The target, a DUF3889 domain-containing protein from Bacillaceae: MKKWWISLFASLVIIYGWNLEKVSFSSYSAQAAKTPDFTAAAKKEAVKVYPLSQVIMAKQIFEQTKKDQSLKQYHLTLAEGQRTIQVIVVIHYKTGTKKVHSVQVHEMK

The starting binder, a nanobody (VHH): QVQLQESGGGLVQPGGSLRLSCAASGSISIPDFMGWYRQPPGKQREWVATISLGGSAGYADSVKGRFAISRDNAKNTVYLQMNDLKPEDTAVYYCNAIAGRSLSWGQGTQVTVSS

The predicted pose of the binder on its target:
Amino acid sequence: MKKWWISLFASLVIIYGWNLEKVSFSSYSAQAAKTPDFTAAAKKEAVKVYPLSQVIMAKQIFEQTKKDQSLKQYHLTLAEGQRTIQVIVVIHYKTGTKKVHSVQVHEMK
Amino acid sequence: QVQLQESGGGLVQPGGSLRLSCAASGSISIPDFMGWYRQPPGKQREWVATISLGGSAGYADSVKGRFAISRDNAKNTVYLQMNDLKPEDTAVYYCNAIAGRSLSWGQGTQVTVSS
Repeated sequence: MKKWWISLFASLVIIYGWNLEKVSFSSYSAQAAKTPDFTAAAKKEAVKVYPLSQVIMAKQIFEQTKKDQSLKQYHLTLAEGQRTIQVIVVIHYKTGTKKVHSVQVHEMK
Repeated sequence: QVQLQESGGGLVQPGGSLRLSCAASGSISIPDFMGWYRQPPGKQREWVATISLGGSAGYADSVKGRFAISRDNAKNTVYLQMNDLKPEDTAVYYCNAIAGRSLSWGQGTQVTVSS
């Protein structure tokens, strides 16, 4: 790769354009309490349970914030060959941190 | 093992209301979370609402302001009040419960909103 650090700010923006767009729009306003994003952890744990699968959709569906412990739930769709697998991933974590206490993967039957 | 039974589905005109109920039985412990999913015709099951043991609730964007989830912990029952119903709300509605490390589903109840 050429060391083209100015190889057009567009190139870098395109790669991170989705994230830049969200970041620019939200502009770091902390009107509501920010909670950690565990989407990557949810995907990783789901693939551990279904190692021949790939995550094709992931969405946070629920969160609960309390003083000491908090929780997030994610709905994931996994592709495994010609079929799809739907799971709910429940992540318990220490409030105000990224410290995960447990991850549960539940198949939607 | 938690067993779930939905009720309250039916046929309703647009703008109408329905109240779904789901009773949990066969469990020694009260479920940590109860909720509702729906499966529209020809589509994958999608999340509608979830309520925690403590009463904290979350909703899908498509139903916020129209649907209200509640639970009666003494009866191990979750309710979904559906107001201002629209044709796109037509689906089989499934109750679920998470108790410890176990996820259970009901059999589903049909909700049909005719235009």

The site lies mostly on the target's strands. Binder residues F33, W47 and T50 cover a hydrophobic patch formed by target I61, F62 and L71, while binder Y37, R45, L103 and W105 gather around target I88, H106 and M108. Hydrogen bonds link binder S52 to target Q64 and binder Q44 to target Q86.

Numbering runs sequentially along each chain and follows no antibody scheme. All structures and binding effects here are computed, and none has been measured in an experiment. The starting design serves as the first running best.

## Trial 1: T50A

Binder T50, in CDR2, rests against target F62. What happens when it is trimmed to alanine?

Result: Predicted binding is weaker, and T50 stays. The variant cannot be placed reliably on the target, so its contacts are unknown. Alanine may be too short to cover the ring of F62.

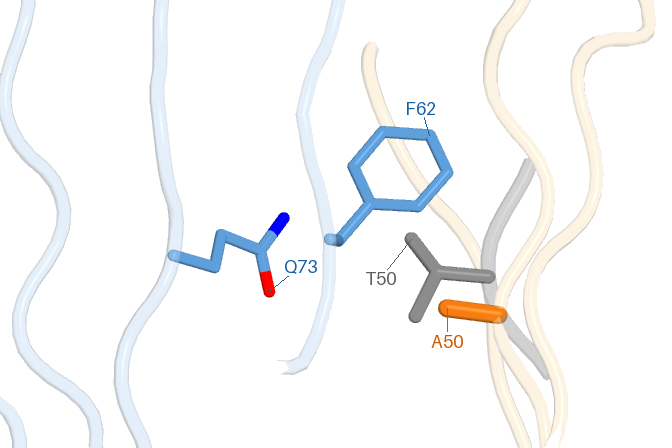
T50A beside target F62 and Q73, with the old side chain in gray, the new one in orange and target residues in blue. These views use one predicted model apiece and draw its polar contacts as dashes; a bond that most other predictions lack is treated as absent in the text.

## Trial 2: L103F

In CDR3, binder L103 lies against target I88 and H106. How does phenylalanine fare in its place?

Result: The replacement is predicted to be strongly deleterious and is dropped. No dependable bound structure emerges. One possibility is that the interface, as arranged in this design, cannot accommodate a rigid ring.

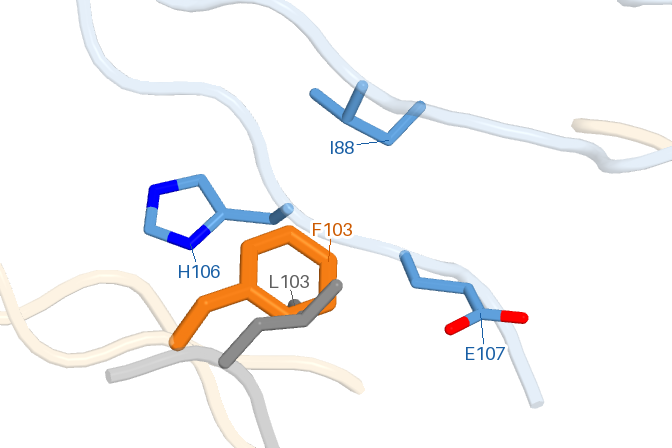
L103F with target I88, H106 and E107.

## Trial 3: F33V

Binder F33, in CDR1, contacts target F62 and L71. What follows from exchanging its ring for a compact valine?

Result: The change is predicted to be neutral, and F33 is kept. V33 only grazes target L71 and Q73, but binder S52 now packs against target F62 and Q64, which may offset the loss.

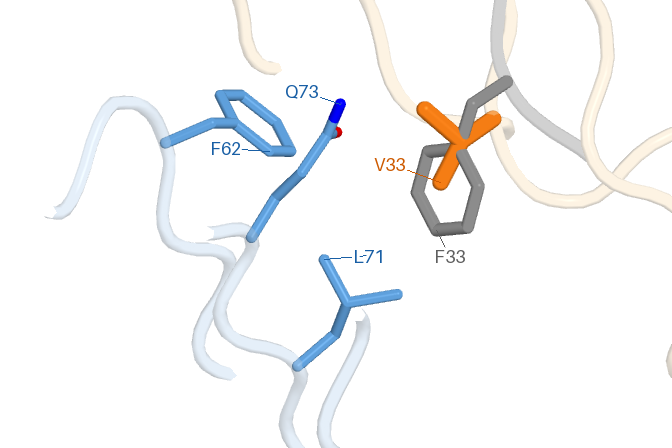
F33V near target F62, L71 and Q73.

## Trial 4: R101I

Binder R101, in CDR3, just brushes target Q104 and H106. What does trading its charge for a hydrophobic isoleucine do?

Result: Predicted binding weakens, so R101 remains. I101 makes the same faint contacts, which leaves the decline unexplained.

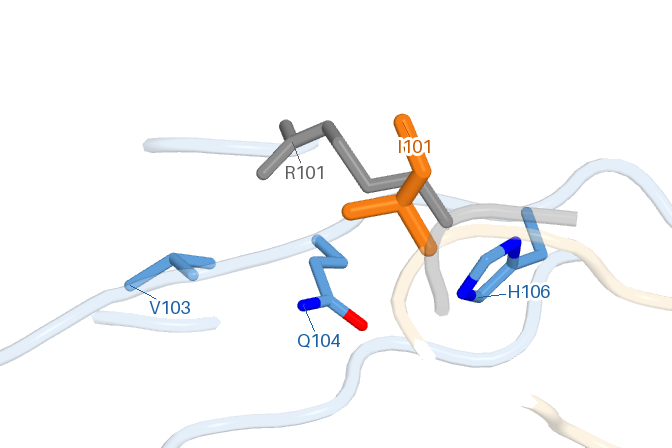
R101I alongside target V103, Q104 and H106.

## Trial 5: S52L

The hydroxyl-bearing binder S52, in CDR2, hydrogen-bonds to target Q64. How does leucine compare?

Result: Predicted binding is much weaker, and serine stays. The modelled complex is too uncertain to interpret. Leucine's side chain cannot form a hydrogen bond, and its branched shape may also fit poorly.

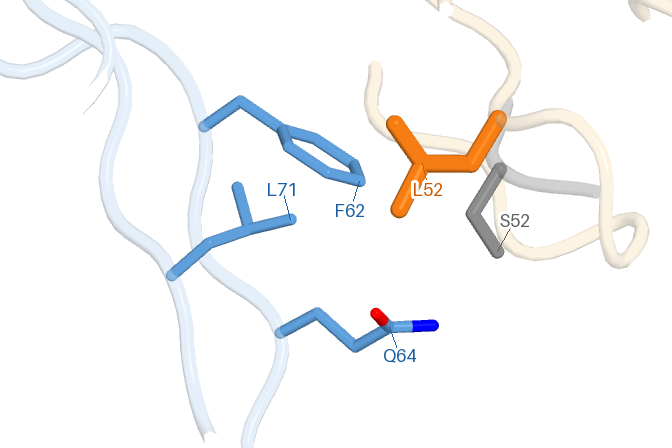
S52L with target F62, Q64 and L71.

## Trial 6: G58V

Binder G58, in CDR2, makes only glancing contact with target F62. What happens when valine gives this position a side chain?

Result: Valine is predicted to be highly deleterious and is discarded. No trustworthy placement is found. Glycine takes little room and allows backbone angles that valine resists, and either property could matter here.

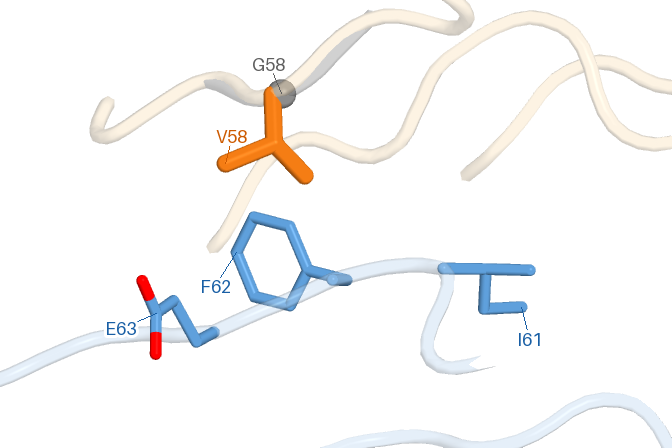
G58V laid onto the earlier design's pose, with target I61, F62 and E63.

## Trial 7: S52D

Binder S52 offers target Q64 an uncharged hydrogen-bonding partner. What is the effect of a negatively charged aspartate?

Result: Binding is predicted to be weaker, and S52 is retained. D52 preserves the bond to target Q64 and adds packing against F62, so the contacts do not account for the outcome. Partly burying a charge may carry a cost.

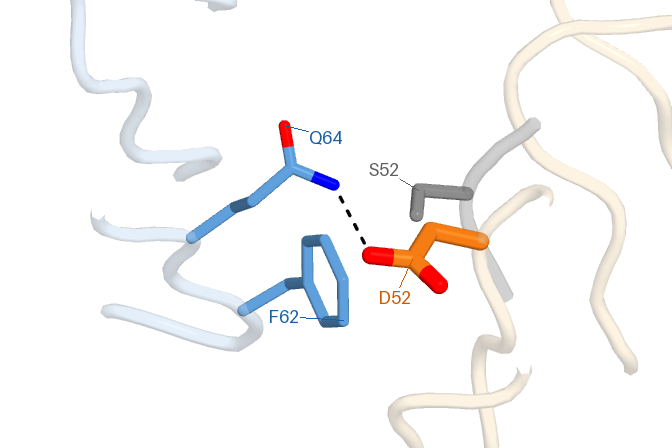
S52D next to target F62 and Q64.

## Trial 8: S56H

Binder S56, in CDR2, scarcely reaches target F62 and Q64. What does histidine do here?

Result: Predicted binding is much stronger, and the S56H design becomes the running best. H56 packs against target F62 and Q64 and hydrogen-bonds to the backbone of target E63. Its ring probably bridges a gap that serine leaves open, offering both a flat face for packing and nitrogens for hydrogen bonding.

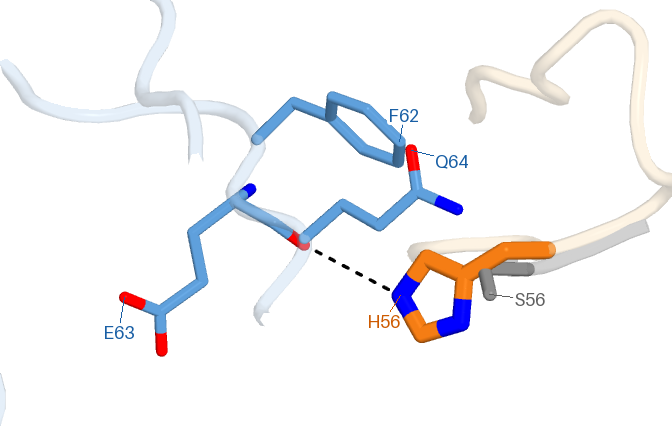
S56H with target F62, E63 and Q64.

## Trial 9: A57I

The neighbouring binder residue, A57, lightly touches target F62. How does the design respond to isoleucine?

Result: The replacement is predicted to be deleterious, so alanine stays. I57 still only skims target F62, and binder H56 loses its bond to the target E63 backbone. The extra bulk seems to disturb a useful neighbour while adding no packing of its own.

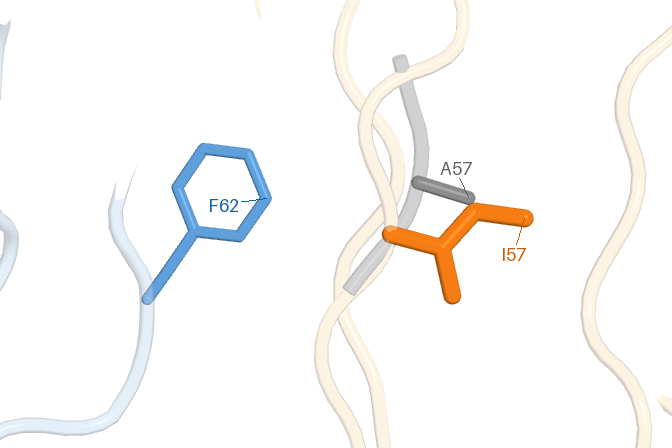
A57I beside target F62.

## Trial 10: I98L

Binder I98, in CDR3, leans on target H106. What changes with its isomer, leucine?

Result: Predicted binding is about the same, and I98 is kept. L98 meets target V90 instead of H106, while binder Y37 picks up target I61. The new packing appears to be worth roughly as much as the old.

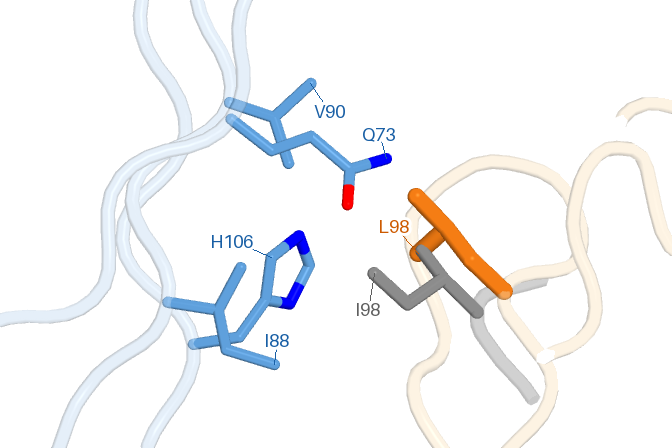
I98L among target Q73, I88, V90 and H106.

## Trial 11: G58Y

Binder G58 still sits at the edge of contact with target F62. What comes of putting an aromatic tyrosine there?

Result: Predicted binding is far weaker, and glycine remains. Y58 does pack against target F62, and binder F33 and R101 gain packing on target Q64 and Q104, respectively. However, binder S52 loses its bond to target Q64, and binder H56 gives up both its packing on target F62 and its bond to E63. Tyrosine likely makes room for itself by displacing CDR2.

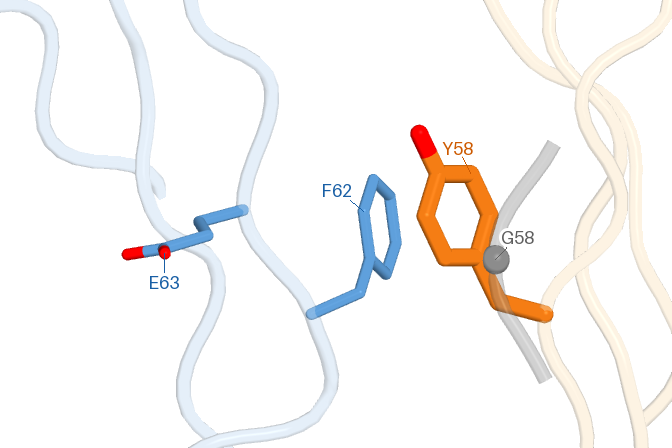
G58Y with target F62 and E63.

## Trial 12: I98P

Binder I98 supplies packing against target H106. How does proline perform at this position?

Result: Proline is predicted to be severely deleterious and is not adopted. The bound arrangement is uncertain. Since leucine is tolerated, the likely problem is the backbone, which proline constrains and deprives of an amide hydrogen.

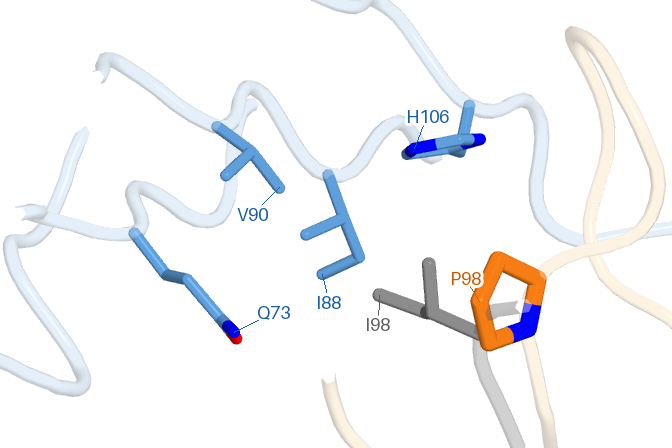
I98P near target Q73, I88, V90 and H106.

## Trial 13: G58L

Binder G58 has only its marginal contact with target F62. What does leucine, which branches farther from the backbone than valine, do here?

Result: Predicted binding is much weaker, with no reliable complex to inspect, and G58 stays. Three differently shaped side chains now fare badly, suggesting that this position needs glycine's small size or backbone freedom.

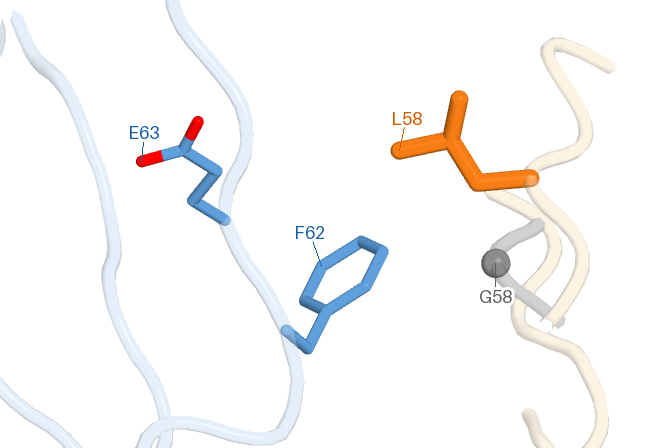
G58L beside target F62 and E63.

## Trial 14: S52R

In the running best, binder S52 retains its hydrogen bond to target Q64. What happens with a long, positively charged arginine?

Result: Arginine is predicted to be deleterious, so serine is kept. R52 bonds to target Q64 and packs against F62 and L71, and binder F33 gains contact with target Q73. But R52 also lies near the positive target K66, and repulsion may outweigh those gains.

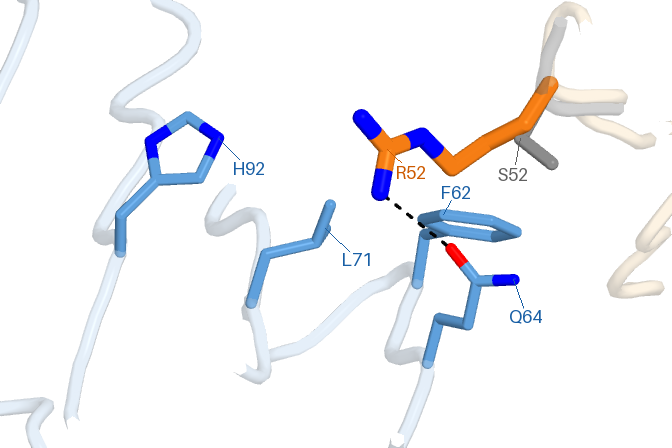
S52R with target F62, Q64, L71 and H92.

## Trial 15: L103F

Binder L103 currently contacts target I88, H106 and M108. How does phenylalanine fare in the present running best?

Result: Predicted binding is stronger, making S56H+L103F the running best. F103 packs against target I88 and M108 but not H106. Binder Y37 leaves target I88 to pack and hydrogen-bond with target H75, while binder Q44 loses its packing on target Q86.

The same replacement is predicted to be strongly deleterious in trial 2, and the two backgrounds differ only by S56H. Perhaps binder H56 anchors the complex well enough for the rest to adjust around the ring.

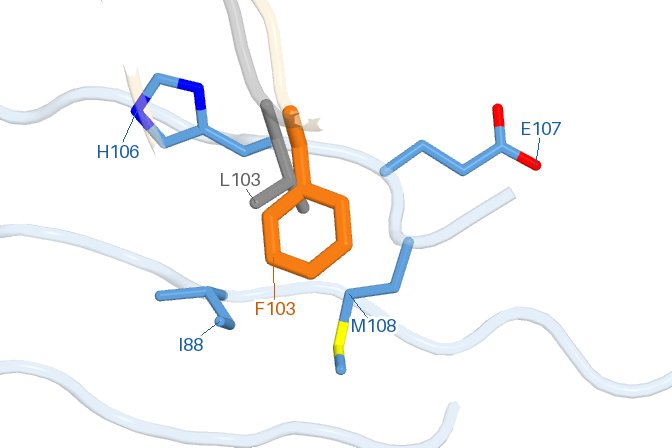
L103F among target I88, H106, E107 and M108.

## Trial 16: F33Y

The ring of binder F33 sits against target F62 and L71. What does adding tyrosine's hydroxyl do?

Result: Predicted binding is weaker, and F33 stays. Y33 keeps both contacts and bonds to target Q64. Elsewhere, binder Y37 trades its packing and bond with target H75 for packing on I61 and I88, binder Q44 bonds to target Q86, and binder I98 loses target H106. This rearrangement may cost more than the added bonds return.

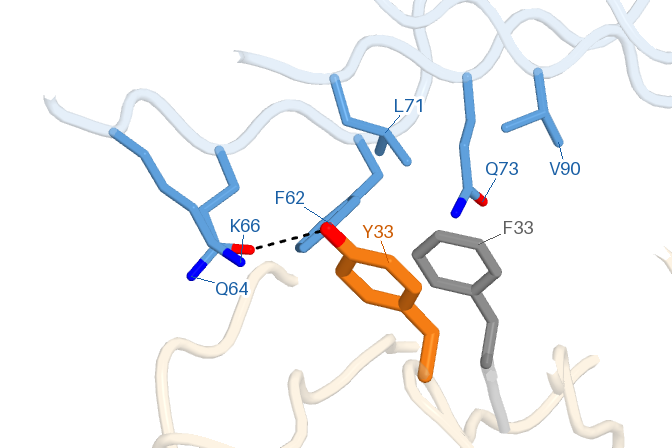
F33Y with target F62, Q64, K66, L71, Q73 and V90.

## Trial 17: F103N

Binder F103 covers target I88 and M108. What is the effect of a smaller, polar asparagine?

Result: The replacement is predicted to be beneficial, and N103 joins H56 in the running best. It packs against target H106 and hydrogen-bonds to the backbone of target E107. Binder Y37 moves from target H75 to I61 and I88, and binder Q44 bonds to target T77. The amide plausibly satisfies an exposed backbone group while Y37 takes over the hydrophobic contact.

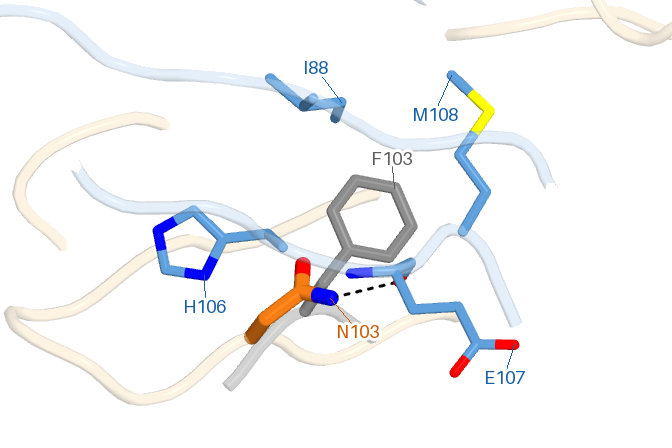
F103N near target I88, H106, E107 and M108.

## Trial 18: S52M

By now, binder S52 makes only light contact with target F62 and Q64. How does methionine compare?

Result: Methionine is predicted to be neutral, and serine is retained. M52 packs against target F62, Q64 and L71, while binder F33 gains target V90 and binder R45 gains target M108. These extra contacts bring no clear predicted benefit, possibly because ordering a flexible side chain has its own cost.

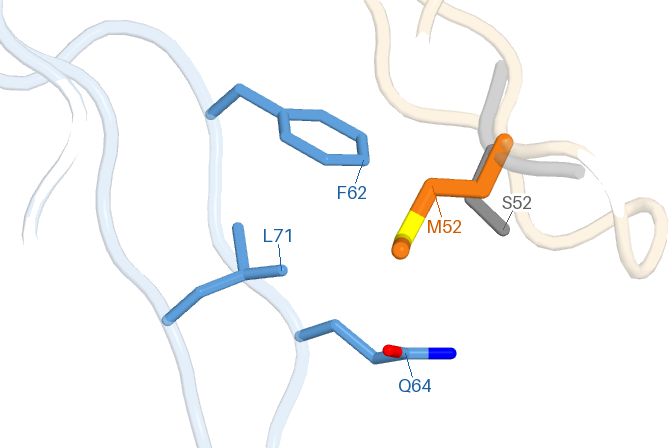
S52M beside target F62, Q64 and L71.

## Trial 19: N96L

Binder N96, at the start of CDR3, hardly touches target I88. What happens with leucine, similar in size but nonpolar?

Result: Predicted binding is far weaker, and N96 stays. No credible bound structure is available to explain why. Asparagine's polar group may help support the base of the loop.

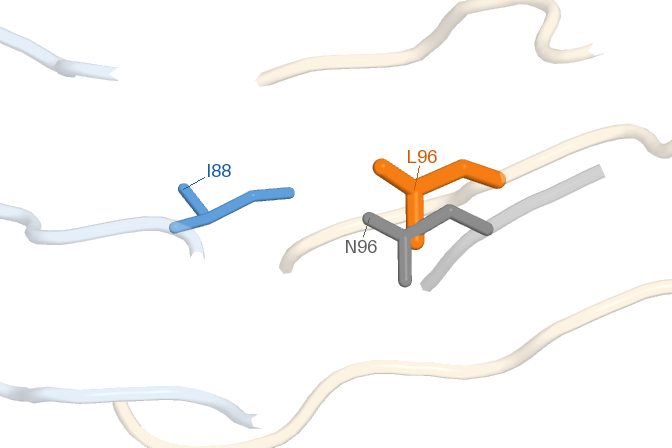
N96L with target I88.

## The final design

The overall best is S56H+L103N, whose predicted binding is much stronger than that of the starting design and whose interface is modelled with confidence.

Its sequence: QVQLQESGGGLVQPGGSLRLSCAASGSISIPDFMGWYRQPPGKQREWVATISLGGHAGYADSVKGRFAISRDNAKNTVYLQMNDLKPEDTAVYYCNAIAGRSNSWGQGTQVTVSS

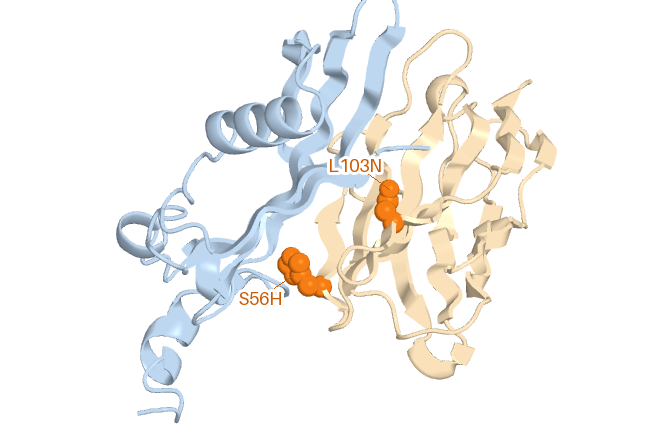
The whole final complex, with the target in pale blue, the binder in pale orange and the side chains from S56H+L103N as orange spheres.

## What this target wants

The predictions favor a binder that covers the target's hydrophobic strand surface and hydrogen-bonds to the backbone beside it. Binder F33, W47 and T50 surround target F62, binder Y37 and W105 cover target I88 and M108, and binder I98 meets target H106. In the framework, binder Q44 bonds to target T77, while binder R45 and W105 bond to the backbones of target K109 and E107. These framework roles rest on modelled contacts alone, since no trial varies them.

The clearest predicted gain comes from histidine at binder position 56, which combines packing on target F62 and Q64 with a backbone bond to E63. Asparagine at binder position 103 does something similar at target H106 and E107. Elsewhere in the binder, the predictions favor threonine over alanine at 50, phenylalanine or valine at 33, and isoleucine or leucine at 98. Serine suffices at 52, with methionine an equal in the one background tried.

They disfavor replacing binder G58 with a bulky residue, putting leucine or either charge at 52, tyrosine at 33 or proline at 98, and introducing branched hydrophobic side chains at the lightly contacting positions 57, 96 and 101. Added contacts alone do not ensure stronger predicted binding, and a replacement's effect can reverse once another part of the interface changes.